Researcher: The target is large ribosomal subunit protein eL20 from Thermoprotei.

Target sequence: MSEAAKVKVFVVEGRMLLSHDKFPEWHKFKVFVTALKEKDALEKVYSDLGSRHKLKRYHIKVQNVREASLDEVTDAHILSILGATRVK

Starting nanobody: EVQLVESGGGVVQPGRSLRLSCAASGFTISDYSMHWVRQAPGKGLEWIGNIRTSGNTNYNPSLKSLVTISRDDSTNTLYLQMNSLRAEDTAIYYCARVTALPGPGGIISHLEIYWGKGTLVTVSS

The two are predicted to dock like this:
Amino acid sequence: MSEAAKVKVFVVEGRMLLSHDKFPEWHKFKVFVTALKEKDALEKVYSDLGSRHKLKRYHIKVQNVREASLDEVTDAHILSILGATRVK
Amino acid sequence: EVQLVESGGGVVQPGRSLRLSCAASGFTISDYSMHWVRQAPGKGLEWIGNIRTSGNTNYNPSLKSLVTISRDDSTNTLYLQMNSLRAEDTAIYYCARVTALPGPGGIISHLEIYWGKGTLVTVSS
């Protein structure tokens, strides 16, 4: 059998310009995304941020893209464990 | 059905050691990131650490010298070894199965978490 393509997790970091029509301010972003290659990861992040925040591509400045370990993903979401799924 | 059952809690004296167990059923623990979390009386949740599918562990830096997480794949059981216990270690201890899930567009957007019922550890002189 041929080797299956390896899906990876990438972390993409940068800044995005929010409230660009009124009180523009650059906000940091850090997004984890599954993709086969860096180019695919970048396109997914541009699409997600553009759709979620109604941004044009020039409102999104990518500063870093790299493969992320599963450990990084889990660590980045530890607060989610503490906040959203809190045992009462 | 996914179930996680912690055991080994109880009353212990300060300075002693204790090993907690988390028996898993309905899934294979080596296929998931498994975590320990605790909640002291009147406090929020405190993450203790995890063990991943690779066997690599990570710990809360404030607890790293006091705890060890391991698993036994043959018995599908997760362990938490705690040493030099103090009164502030009194808490309910939970194990959890955690998976980071991609949402639409492949964006990691949430965690799927299954919690155990918890086991109470009381460190009392």

Modeller: All the structures and binding outcomes here are computed predictions, not measurements.

Researcher: Numbering sequentially along each chain, is S109Y in the binder's CDR3 harmful or helpful to the complex?

Modeller: Harmful, by prediction. S109 has no stable contact with the target, and the tyrosine variant cannot be placed reliably, so the contacts don't explain the loss. The starting sequence remains the working design.

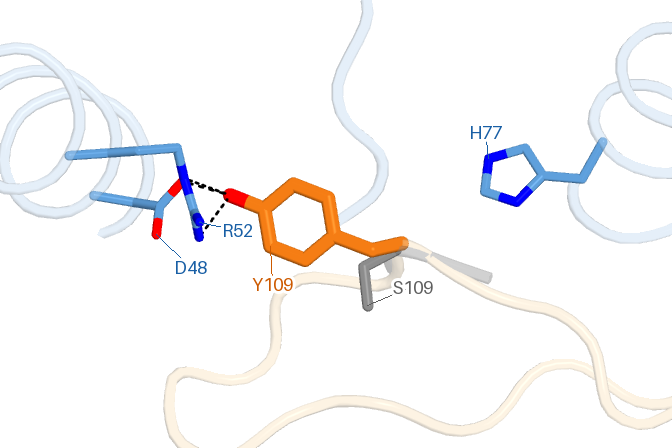
S109Y with target D48, R52 and H77, showing the old side chain in gray, the new one in orange and target residues in blue. Each close-up shows one of several predicted models, with close polar atoms joined by dashes; the discussion ignores those that don't recur across predictions.

Researcher: Would A100P/H110D, both in CDR3, hurt the binder's grip?

Modeller: No, it is predicted to improve it, and this becomes the working design. A100 rests against target V73, while proline reaches L70 too. H110 has no lasting contact, and aspartate only grazes target I81. Elsewhere, binder H35, V37 and L45 gain contacts with target I78, L82 and T85 respectively, while binder V98, I113 and W115 leave I81. Proline may stiffen the loop against this nonpolar surface, but neither mutation can be credited alone.

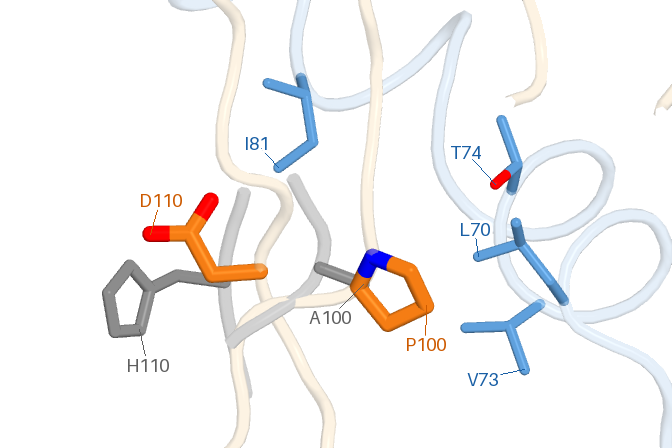
A100P/H110D with target L70, V73, T74 and I81.

Researcher: What is the expected outcome of I107W relative to the working design?

Modeller: Likely severely impaired. In CDR3, I107 nestles against V31 and V33 on a target strand and D48 on a helix. With tryptophan, no dependable binding arrangement emerges. Its double ring may be too large for the space between strand and helix.

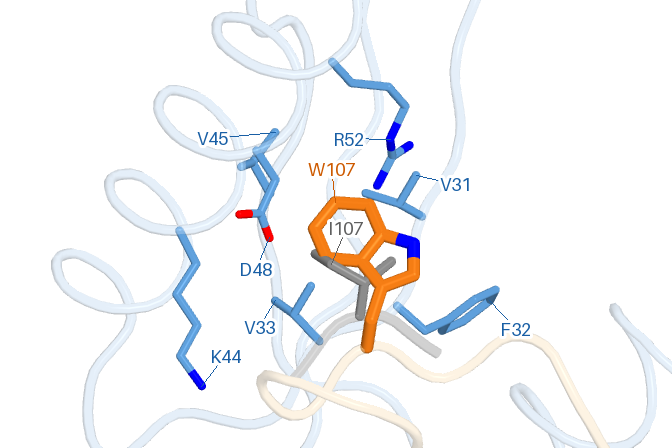
I107W with target residues including V31, V33 and D48.

Researcher: How does the I107Y variant bind compared with the working design?

Modeller: Far more weakly, in the prediction. Isoleucine's fit against target V31, V33 and D48 gives way to an uncertain complex. A flat ring with a polar tip is presumably a poor substitute for a branched aliphatic chain beside those valines.

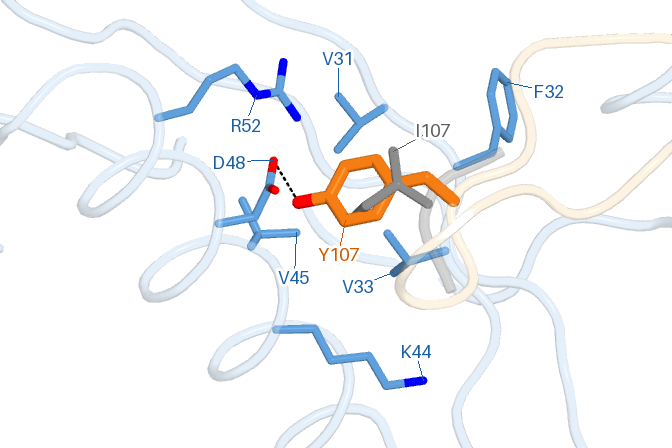
I107Y with target residues including V31, V33 and D48.

Researcher: Which direction does affinity move with I108D?

Modeller: Sharply downward, as modelled. I108 in CDR3 lies against target V9, F32, T34 and V73, and its backbone hydrogen-bonds to that of F32. The aspartate variant has no convincing placement. Burying a charge on this largely nonpolar patch would be costly and could also unsettle the backbone pairing.

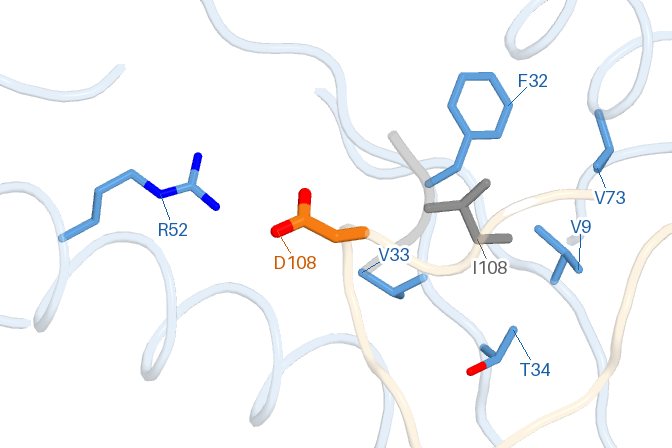
I108D with target residues including V9, F32, T34 and V73.

Researcher: Does G105A help or harm the complex?

Modeller: Neither; it is predicted to be roughly neutral, so glycine stays. Both residues merely brush target V33 and K44, suggesting that this CDR3 position has room for a methyl group but little to gain from one.

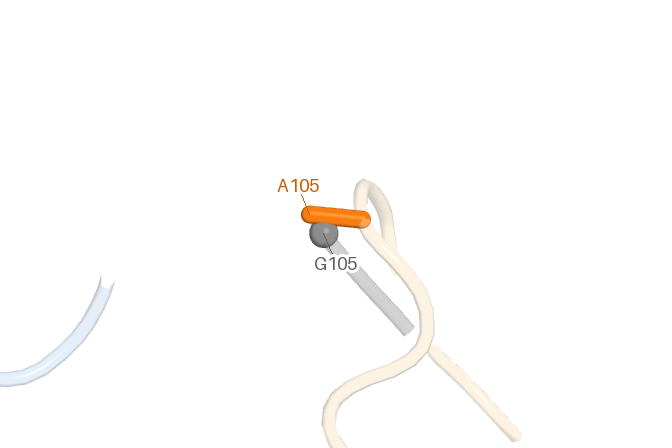
G105A, with no target residue near enough to be drawn.

Researcher: Would H35Y in CDR1 loosen the binder's hold?

Modeller: Yes, it is expected to weaken binding. Histidine sits against target I78; tyrosine keeps that contact and adds a hydrogen bond to target D75. However, binder T53 loses its hydrogen bonds to target D71, and binder L45 parts from target T85. The larger ring may shift the binder enough to cost more than the new bond returns.

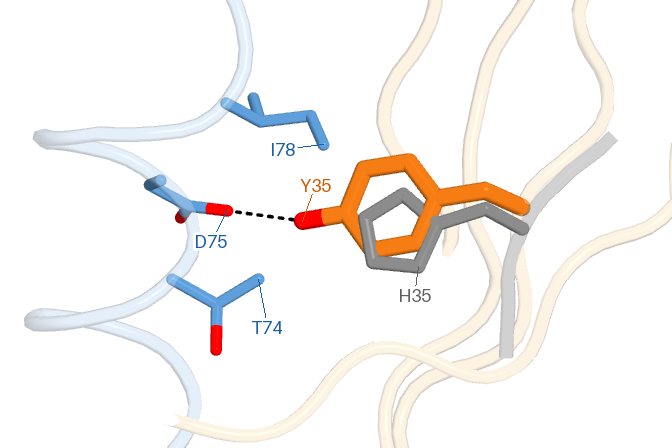
H35Y with target T74, D75 and I78.

Researcher: What should I expect from S54R in CDR2?

Modeller: Binding is predicted to be comparable to the working design, which keeps serine. S54 only skims target D71, and arginine makes no persistent contact. An opposite charge nearby does not guarantee a salt bridge, especially for a long, flexible side chain.

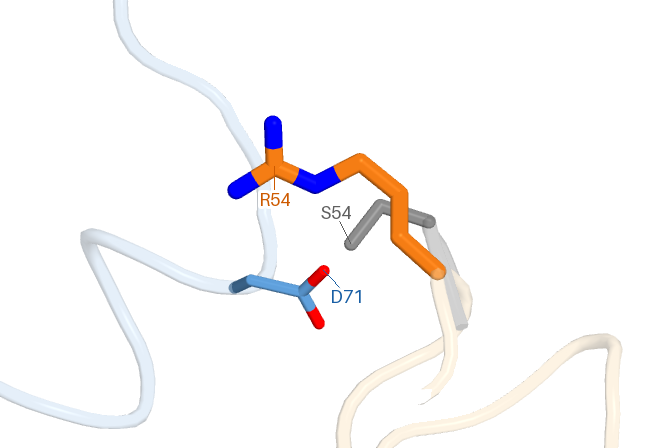
S54R with target D71.

Researcher: Describe how T99V binds compared with the working design.

Modeller: About equally well in the model, so threonine remains. T99 in CDR3 has a glancing contact with target L70, and the similarly shaped valine has no steady partner. Neither side chain seems to contribute much to the interface.

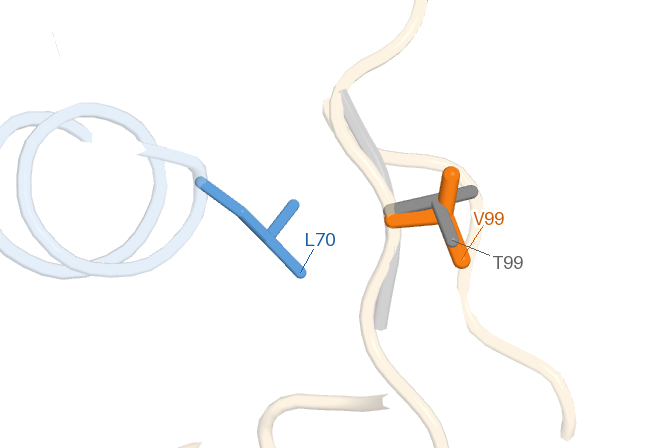
T99V with target L70.

Researcher: Which way does affinity go with T53S/I108S?

Modeller: Predicted affinity falls steeply. T53 in CDR2 hydrogen-bonds to target D71, and I108 covers target V9, F32, T34 and V73, whereas the double mutant cannot be positioned with confidence. Losing isoleucine's nonpolar bulk is a plausible cause, consistent with I108D, but the effect of T53S cannot be separated out.

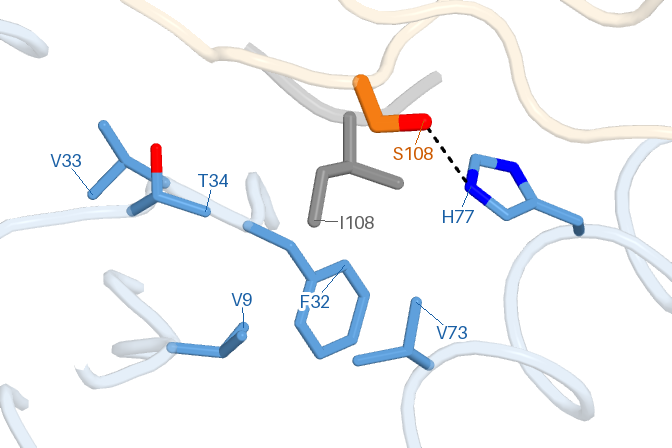
I108S with target residues including V9, F32, T34 and V73.

Researcher: Is I107A helpful or harmful?

Modeller: Very harmful, according to the prediction, with no well-defined complex. Alanine is probably too short to fill the space isoleucine occupies against target V31, V33 and D48. Together with the aromatic variants, this suggests that size and shape matter as well as nonpolar character.

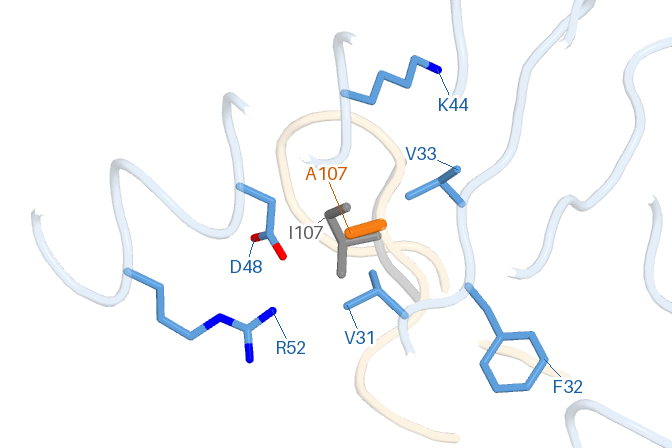
I107A with target residues including V31, V33 and D48.

Researcher: Would S109Y hurt the grip now that the working design carries A100P/H110D?

Modeller: No, here it improves predicted binding and joins the working design. Serine only brushes target H77 and I81, whereas tyrosine hydrogen-bonds to target D48 and leans on target R52. Its hydroxyl suits the carboxylate, and its ring offers arginine a broad surface. Binder I107 also gains target V45, and binder L111 gains T74. Since the same mutation is unfavorable in the starting sequence, A100P/H110D may position the loop so that tyrosine can engage this helix.

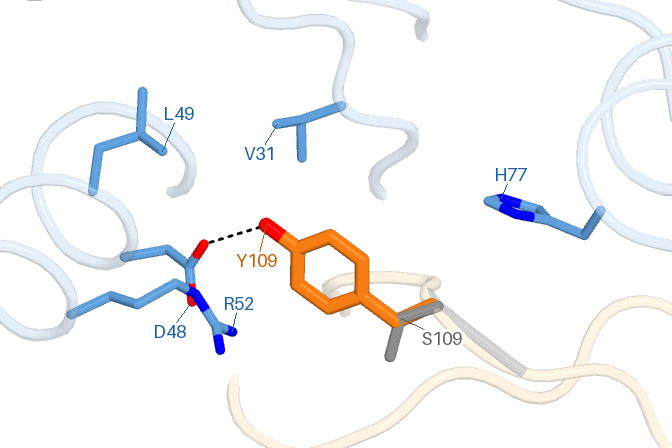
S109Y with target residues including D48, R52 and H77.

Researcher: What is the likely outcome of G105Q against this working design?

Modeller: Comparable computed binding, so it is not carried forward. Glycine lightly touches target V33 and K44, and glutamine just grazes K44. As with alanine, the added side chain appears to find little to hold.

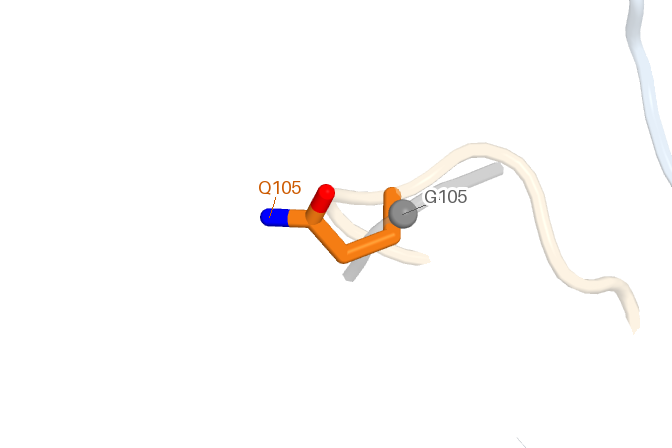
G105Q, with no target residue near enough to be drawn.

Researcher: How does I107D bind by comparison with the working design?

Modeller: Much more weakly, as predicted. I107 now contacts target V31, V33, K44, V45 and D48, while the aspartate variant yields no trustworthy arrangement. A carboxylate would probably be poorly solvated among the valines and repelled by D48, besides lacking isoleucine's shape.

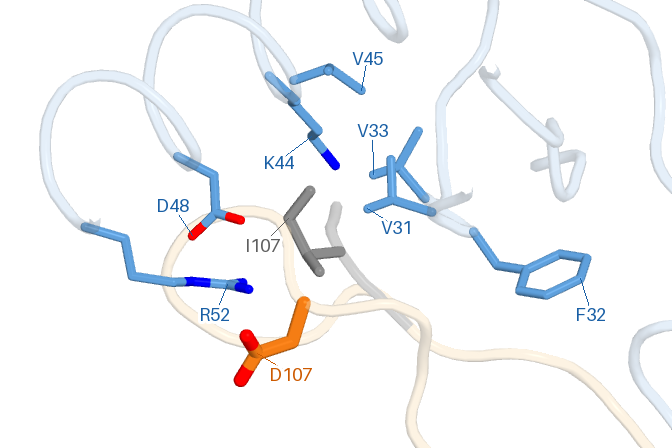
I107D with target residues including V31, V33, K44, V45 and D48.

Researcher: Where does affinity move with T53I in CDR2?

Modeller: Upward in the prediction, making this the working design. Threonine hydrogen-bonds to target D71 through both backbone and side chain. Isoleucine keeps the backbone bond and settles against target L70 and D71. Binder S54 adds a backbone hydrogen bond to D71, although binder L111 loses target T74. The added packing and backbone bonding apparently outweigh the lost hydroxyl.

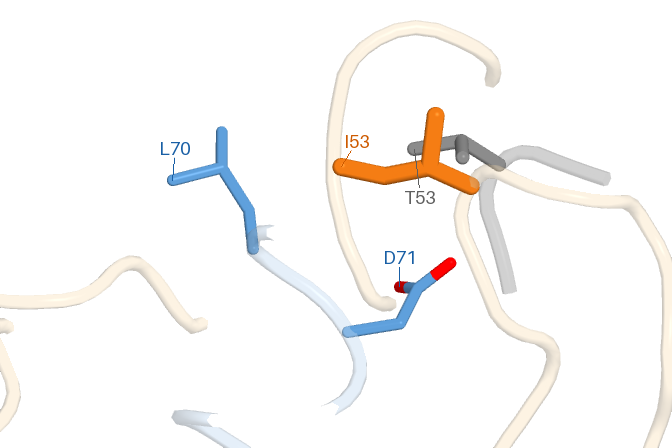
T53I with target L70 and D71.

Researcher: Is G106H in CDR3 harmful or helpful to the complex?

Modeller: Strongly harmful, as modelled. Histidine preserves glycine's backbone hydrogen bonds with target T34 and adds packing against T34 and K44. Binder I108 and Y109 also gain packing on target V73 and D48. Yet binder I107 loses K44, and framework V37 and L45 lose target L82 and T85. These mixed changes don't fully explain so large a drop; a side chain here may strain the loop or tilt the binder.

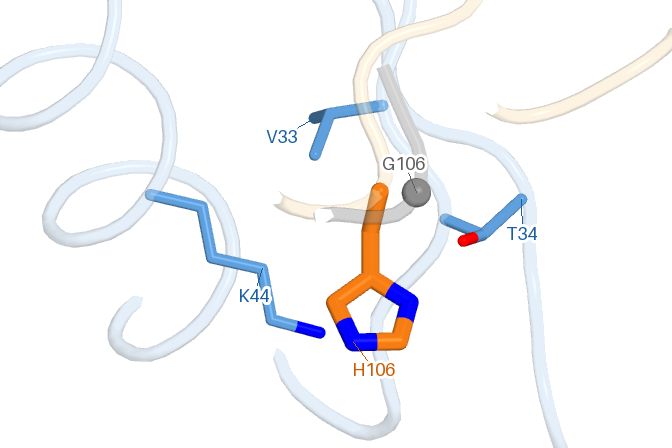
G106H with target V33, T34 and K44.

Researcher: Would M34L/Y109S weaken the binder's grip?

Modeller: Yes, predicted binding is far weaker. Binder position 34 in CDR1 has no stable target contact with either residue. Serine at 109 gives up target D48 and R52 and only skims H77. Binder P100 loses target L70 and I107 loses K44 and V45, though I108 gains V73. Removing tyrosine probably matters, given its earlier benefit alone, but M34L may contribute.

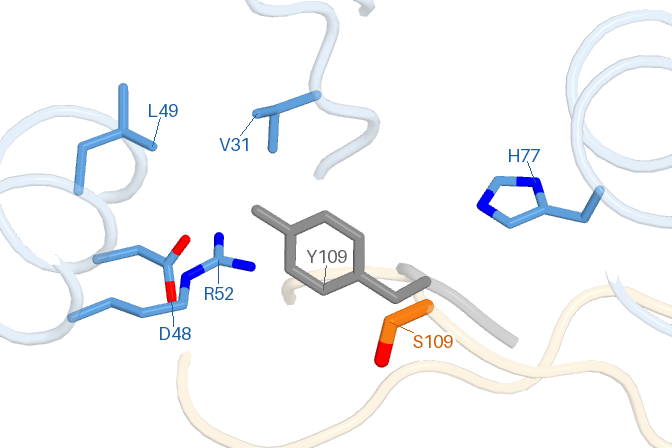
Y109S with target residues including D48, R52 and H77.

Researcher: Which design is best overall?

Modeller: The one carrying T53I/A100P/S109Y/H110D. It is predicted to bind far better than the starting nanobody, and its interface is modelled with confidence.

Final sequence: EVQLVESGGGVVQPGRSLRLSCAASGFTISDYSMHWVRQAPGKGLEWIGNIRISGNTNYNPSLKSLVTISRDDSTNTLYLQMNSLRAEDTAIYYCARVTPLPGPGGIIYDLEIYWGKGTLVTVSS

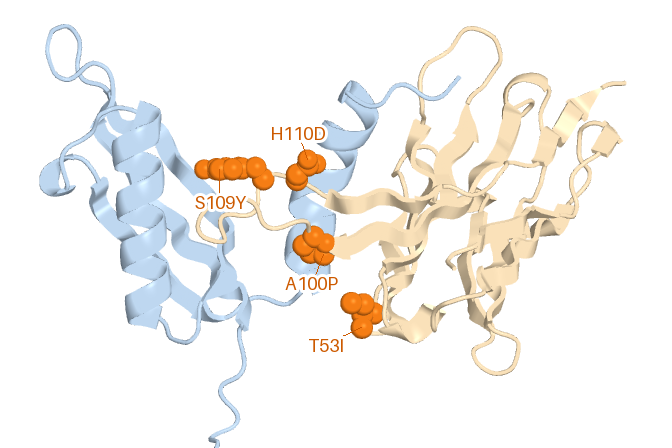
The whole final complex, with the target in pale blue, the binder in pale orange and side chains that differ from the start as orange spheres.

Researcher: What does this target want from a binder?

Modeller: The predictions favor a CDR3 that pairs its backbone with a target strand, binder G106 with T34 and I108 with F32. Branched nonpolar side chains appear to anchor it: I107 between strand and helix, and I108 on the patch around target V9 and F32. With P100 and D110 present, tyrosine is favored at 109, where it reaches target D48 and R52.

Along the target's helical surface from L70 to L82, the favored design uses I53 and P100 to cover L70, and CDR2 backbone hydrogen bonds to hold D71. Binder R52 forms a salt bridge with target D75, while binder H35, V37, W47, V98, L111 and W115 cover the nonpolar stretch from I78 to L82, although most of these positions are not probed by mutation.

The predictions disfavor aromatic, very small or acidic residues at binder 107, aspartate and probably serine at 108, histidine in place of G106, and tyrosine at 35. The substitutions tried at 54, 99 and 105 change little. Overall, they favor new contacts that leave the existing anchors in place, with each mutation judged in the sequence that carries it.